Recognition of a CoA-binding protein by an antibody Fv

The site on this CoA-binding protein from the Terrabacteria group posed a mixed chemical problem. Its loops, strands and helix end placed acidic and basic side chains beside nonpolar ones and exposed backbone, so a binder had to accommodate charge, shape and hydrogen bonding together. All structures and binding outcomes described here were computed, and none was measured.

Target: MLITQNDTALRNLLTSAHVIAVVGHSDRPYRTSYQIAAYLRRVGYKVYPVNPEISSVDGEICYPSLADVPEPIDIVNVFRRSEFLADVVEQAAKVKAKAVWAQLGVESKAAVTAAEVAHLPLIMDACIKVVHRNLIG

Starting Fv: VH: QVQLKQSGPGLVQPSQSLSITCTVSGFSLTSASVHWVRQSPGKGLEWLGVIWGNGYTRYNTPFTSRLSINKDNSKSQVFFKMNSLQSNDTAIYYCAREGPGGGTDLDYWGQGTLVTVSA VL: DILLTQSPVILSVSPGERVSFSCRASQSVSIALHWYQQRTNGSPRLLIKYASTLADGIPSRFSGSGSGTDFTLSINSVESEDIADYYCQQVHNGVYTFGAGTKLELK

HC and LC denote the binder's heavy and light chains, numbered sequentially along each chain rather than by an antibody convention. Each step was made on the best design so far, called the parent.

Step 1. HC S31G and HC R58I were made together. S31, in CDR-H1, had grazed target R41 and R42, while R58, in CDR-H2, had formed a salt bridge with target E71. Predicted binding decreased sharply. No reliable pose emerged. Isoleucine cannot replace an ion pair, but the two substitutions' effects could not be separated.

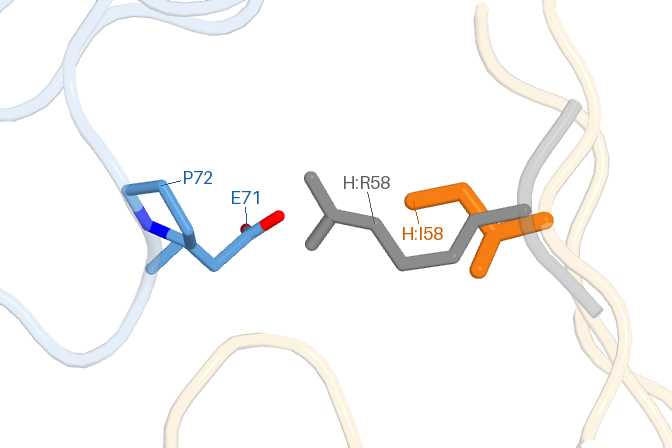
HC R58I near target E71 and P72, with the old side chain gray, the new one orange and target residues blue. The close-ups each come from a single predicted structure, whose polar contacts are dashed; a bond that most other predictions lack is treated as absent in the text.

Step 2. HC G103E altered a CDR-H3 glycine whose backbone had hydrogen-bonded to target K46. Computed affinity was far lower than the parent's. The complex could not be placed with confidence. Glutamate may have crowded the loop or brought unwelcome charge near target E60.

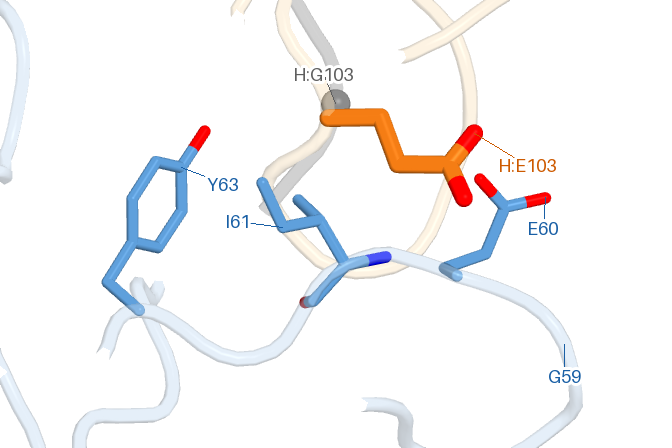
HC G103E, laid onto the parent's pose, with target G59, E60, I61 and Y63.

Step 3. HC G102Y was paired with LC G94P in CDR-L3. The HC glycine had made a backbone hydrogen bond to target Y63, and the LC glycine one to the backbone of target P70. The pair greatly weakened predicted affinity. No convincing arrangement was found, and either added bulk or a stiffened backbone could have been responsible.

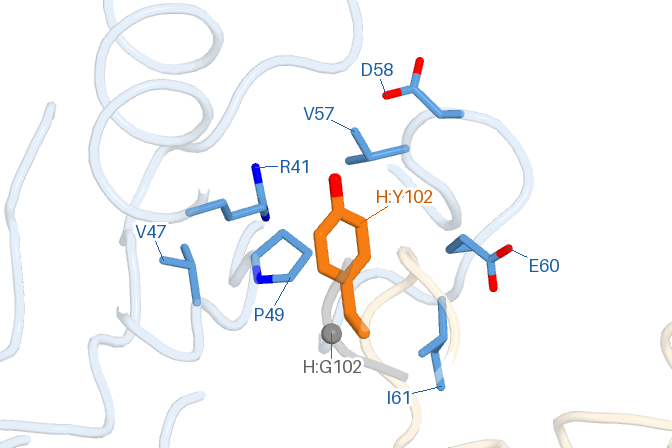
HC G102Y with target residues including R41, V47, P49, E60 and I61.

Step 4. LC K49Y replaced a framework lysine that had formed a salt bridge with target E60. The calculation indicated a large loss in affinity. The binding geometry became uncertain. The likely cause was removal of a countercharge, particularly as the acidic HC D105 also lay near E60.

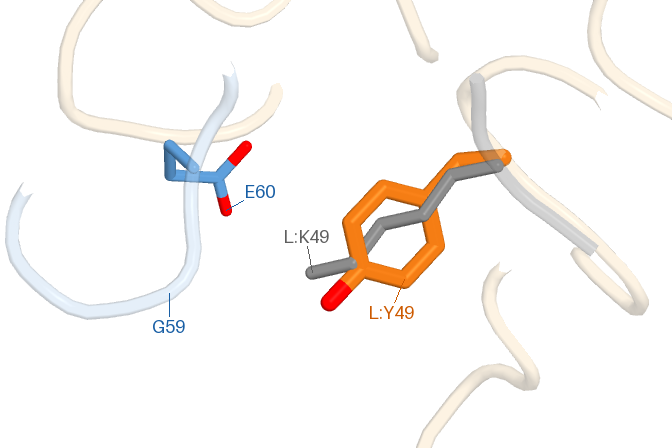
LC K49Y beside target G59 and E60.

Step 5. LC G94P was tested alone, at the glycine bonded to the backbone of target P70. The variant was predicted to bind much less strongly. It had no dependable pose, so this substitution could by itself have accounted for step 3. Proline lacks an amide hydrogen and restricts backbone angles, which probably made it a poor substitute for glycine here.

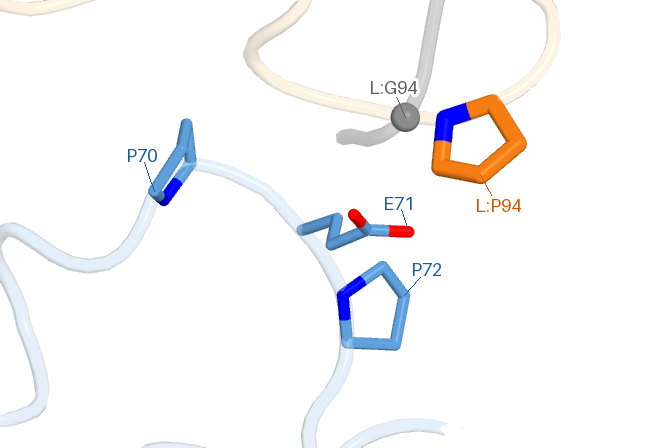
LC G94P beside target P70, E71 and P72.

Step 6. HC G101S and HC G102D changed adjacent CDR-H3 glycines. G101 had brushed target R41, K46 and V47, and G102 had bonded to target Y63. Engineered into the parent, they markedly loosened modelled binding. The pose was unresolved. Lost flexibility or an extra acid near target E60 was plausible, though neither substitution was isolated.

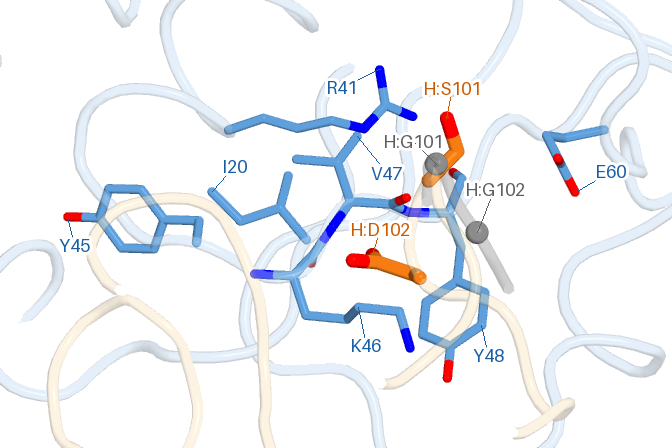
HC G101S and G102D, laid onto the parent's pose, with target residues including R41, K46, V47 and E60.

Step 7. HC Y56G was combined with LC N93G. Y56, in CDR-H2, had rested against target H18, and N93 had shared a backbone hydrogen bond with target P70. Predicted binding increased greatly, and this variant became the parent. HC G56 only skimmed H18, while LC G93 kept the P70 bond. HC T104 now packed against target Y48 and LC Y96 hydrogen-bonded to target K46, although HC G102 lost its bond to Y63. Removing side chains may have let the loops settle more favorably, but neither substitution could be credited alone.

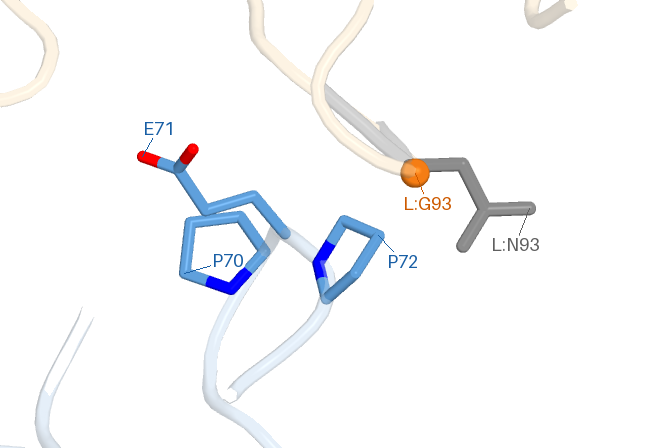
LC N93G beside target P70, E71 and P72.

Step 8. HC G101F accompanied LC Y50R. G101 had lightly touched target R41, V47, P49 and E60, while Y50, in CDR-L2, had hydrogen-bonded to E60 and lain against both E60 and I61. Expected affinity fell far below the parent's. No trustworthy complex resulted. Phenylalanine may have been too large, or arginine, despite its complementary charge, a poor replacement for the aromatic face.

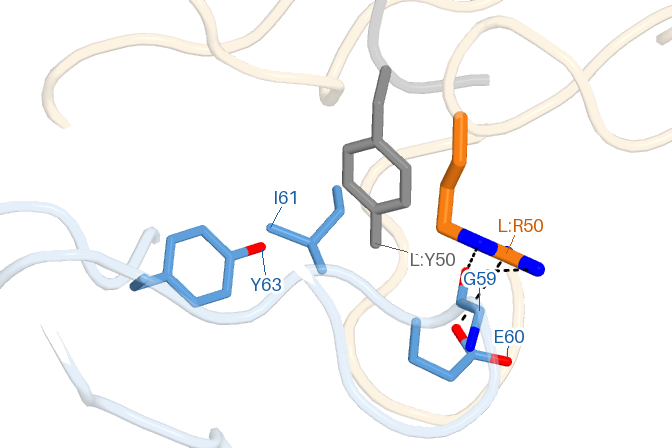
LC Y50R with target G59, E60, I61 and Y63.

Step 9. HC G53R changed a CDR-H2 glycine that had bonded backbone to backbone with target G44. It severely weakened computed affinity. Arginine bonded to the backbone of target Y45 instead, HC N54 lost its bonds to the backbones of target A17 and G44, and HC S31 no longer packed against target R42. The long side chain had apparently displaced a closely fitted loop.

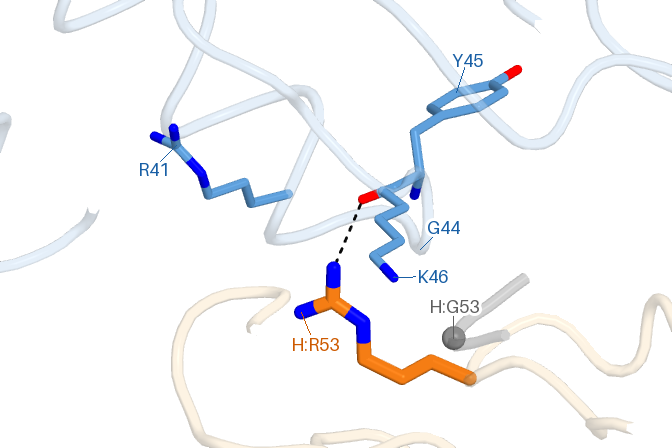
HC G53R with target R41, G44, Y45 and K46.

Step 10. HC R58A and HC D105G removed two charges. R58 had paired with target E71, whereas D105 had sat near the like charge of target E60. The prediction was a large loss in affinity. The Fv found no well-defined position. As in step 1, the missing salt bridge was a suspect, but D105 might also have supported CDR-H3.

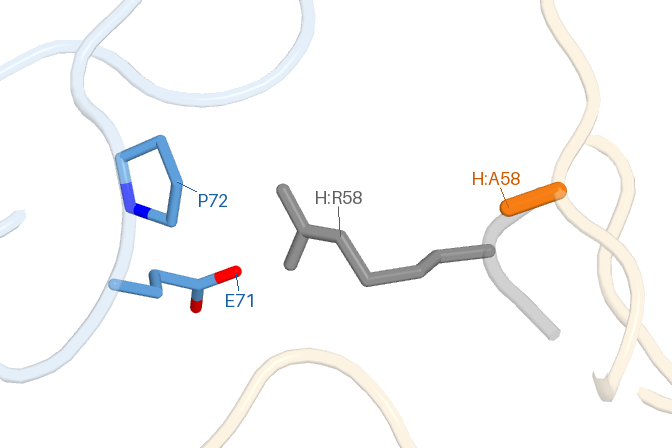
HC R58A near target E71 and P72.

Step 11. LC G94N returned to the CDR-L3 glycine bonded to target P70. The model suggested much weaker binding. Asparagine lay against target E71 and P72, and the backbone bond was gone. Since proline had also fared badly, the position probably needed glycine's small size or conformational freedom.

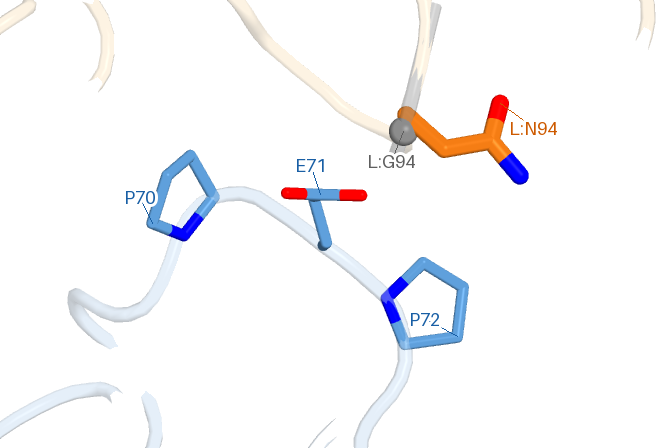
LC G94N beside target P70, E71 and P72.

Step 12. HC T104Y and LC V91F enlarged residues that had packed against target Y48 and P70, respectively. Together they loosened predicted binding substantially. No credible pose remained. One or both rings may have overfilled the available space.

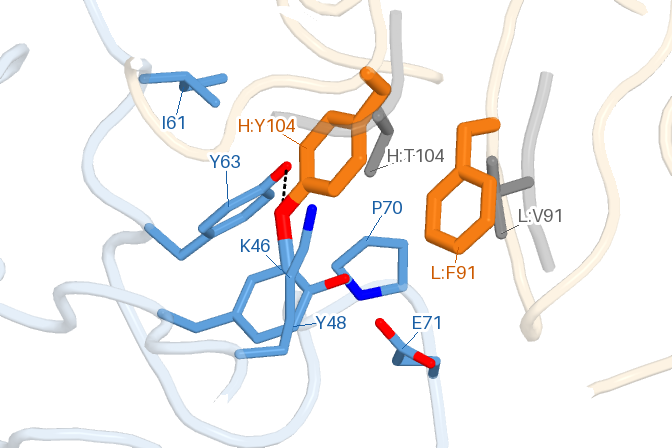
HC T104Y and LC V91F with target K46, Y48, I61, Y63, P70 and E71.

Step 13. HC N54P replaced a CDR-H2 asparagine that had hydrogen-bonded to target H18 and the backbones of A17 and G44, and had also packed against G44. Computed binding decreased steeply. Proline kept only the packing. HC W52 lost contact with target V19, and HC E98 came near the like-charged target E71. Proline's inability to donate hydrogen bonds probably unseated the loop.

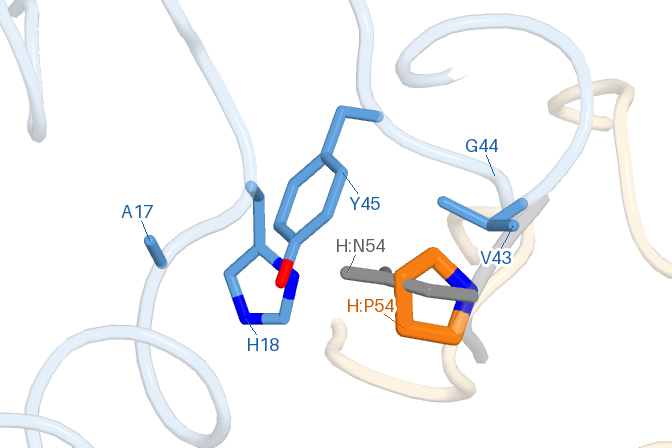
HC N54P with target A17, H18, V43, G44 and Y45.

Step 14. HC G102R altered a glycine that, in the current parent, had bonded to the backbone of target V47. Modelled affinity was far lower. Arginine formed a salt bridge with target E60, bonded to the I61 backbone and packed against P49, E60 and I61. However, the V47 bond disappeared, as did the HC G103 bond to target K46 and the HC W52 contact with target V19. The new contacts seemingly came at the cost of the loop's close fit.

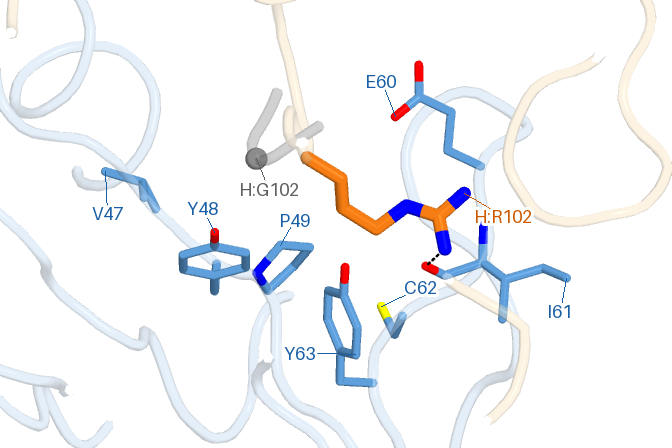
HC G102R with target residues including V47, P49, E60 and I61.

Step 15. HC N54T revisited the asparagine bonded to target A17, H18 and G44. It improved predicted affinity and was carried forward. Threonine gave up the A17 bond but retained those to H18 and G44, and packed against target H18, G44 and Y45. Unlike proline, it could still donate hydrogen bonds, and its branched side chain probably filled the space better than asparagine.

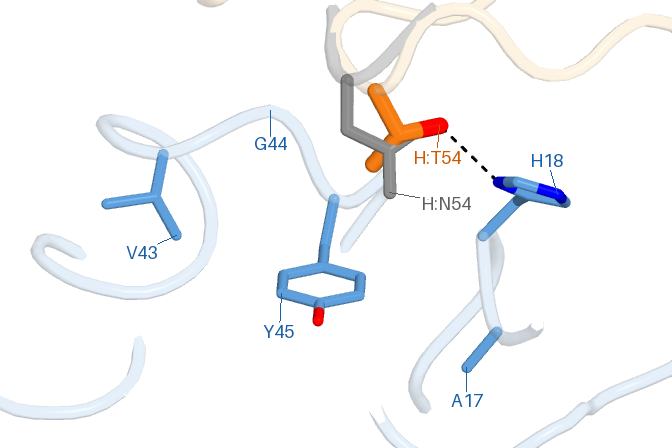
HC N54T with target A17, H18, V43, G44 and Y45.

Step 16. HC T54N was combined with HC T104S. T54 had bonded to target H18 and G44 and packed against both and Y45, while T104 by then only grazed target Y48, Y63 and P70. The calculation showed a loss in affinity. Asparagine regained the A17 bond but lost the H18 and Y45 packing, and serine made no lasting contact. HC G102 bonded to target Y63 again, and LC Y50 stopped packing against target E60. Reversal of step 15 probably contributed, leaving serine's share unknown.

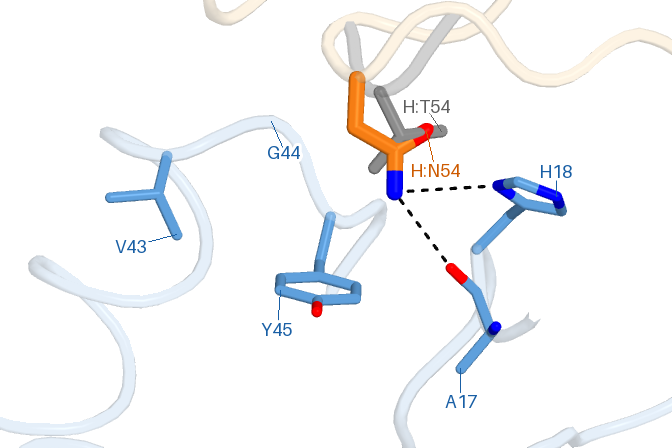
HC T54N with target A17, H18, V43, G44 and Y45.

The best design came from step 15 and carried HC N54T, HC Y56G and LC N93G. Its interface was modelled with confidence, and it was predicted to bind far better than the starting Fv.

Final Fv: VH: QVQLKQSGPGLVQPSQSLSITCTVSGFSLTSASVHWVRQSPGKGLEWLGVIWGTGGTRYNTPFTSRLSINKDNSKSQVFFKMNSLQSNDTAIYYCAREGPGGGTDLDYWGQGTLVTVSA VL: DILLTQSPVILSVSPGERVSFSCRASQSVSIALHWYQQRTNGSPRLLIKYASTLADGIPSRFSGSGSGTDFTLSINSVESEDIADYYCQQVHGGVYTFGAGTKLELK

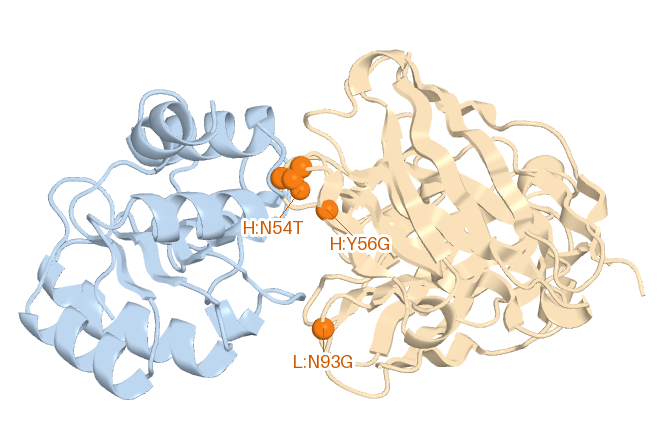
The final complex, with the target pale blue, the binder pale orange and side chains differing from the start as orange spheres.

The predictions favored a close backbone fit flanked by complementary charges. Target G44 was held by the backbones of HC T30, G53 and T54, and target P70 by those of LC G93 and G94. Target K46 met the acidic HC E98, the HC G103 backbone and LC Y96, while target E60 and E71 paired with the basic LC K49 and HC R58. Aromatic HC W52 and LC Y50 supplied packing. HC W52, E98 and LC Y96 were never varied, and HC R58 and LC Y50 never alone.

The models preferred a compact hydrogen-bonding side chain at HC 54, glycine at HC 53, 102 and 103 and LC 94, and glycines at HC 56 and LC 93 as a pair. They disfavored proline at HC 54 or LC 94, loss of the lysine facing target E60, and added bulk in the contact loops, even when it brought a new salt bridge.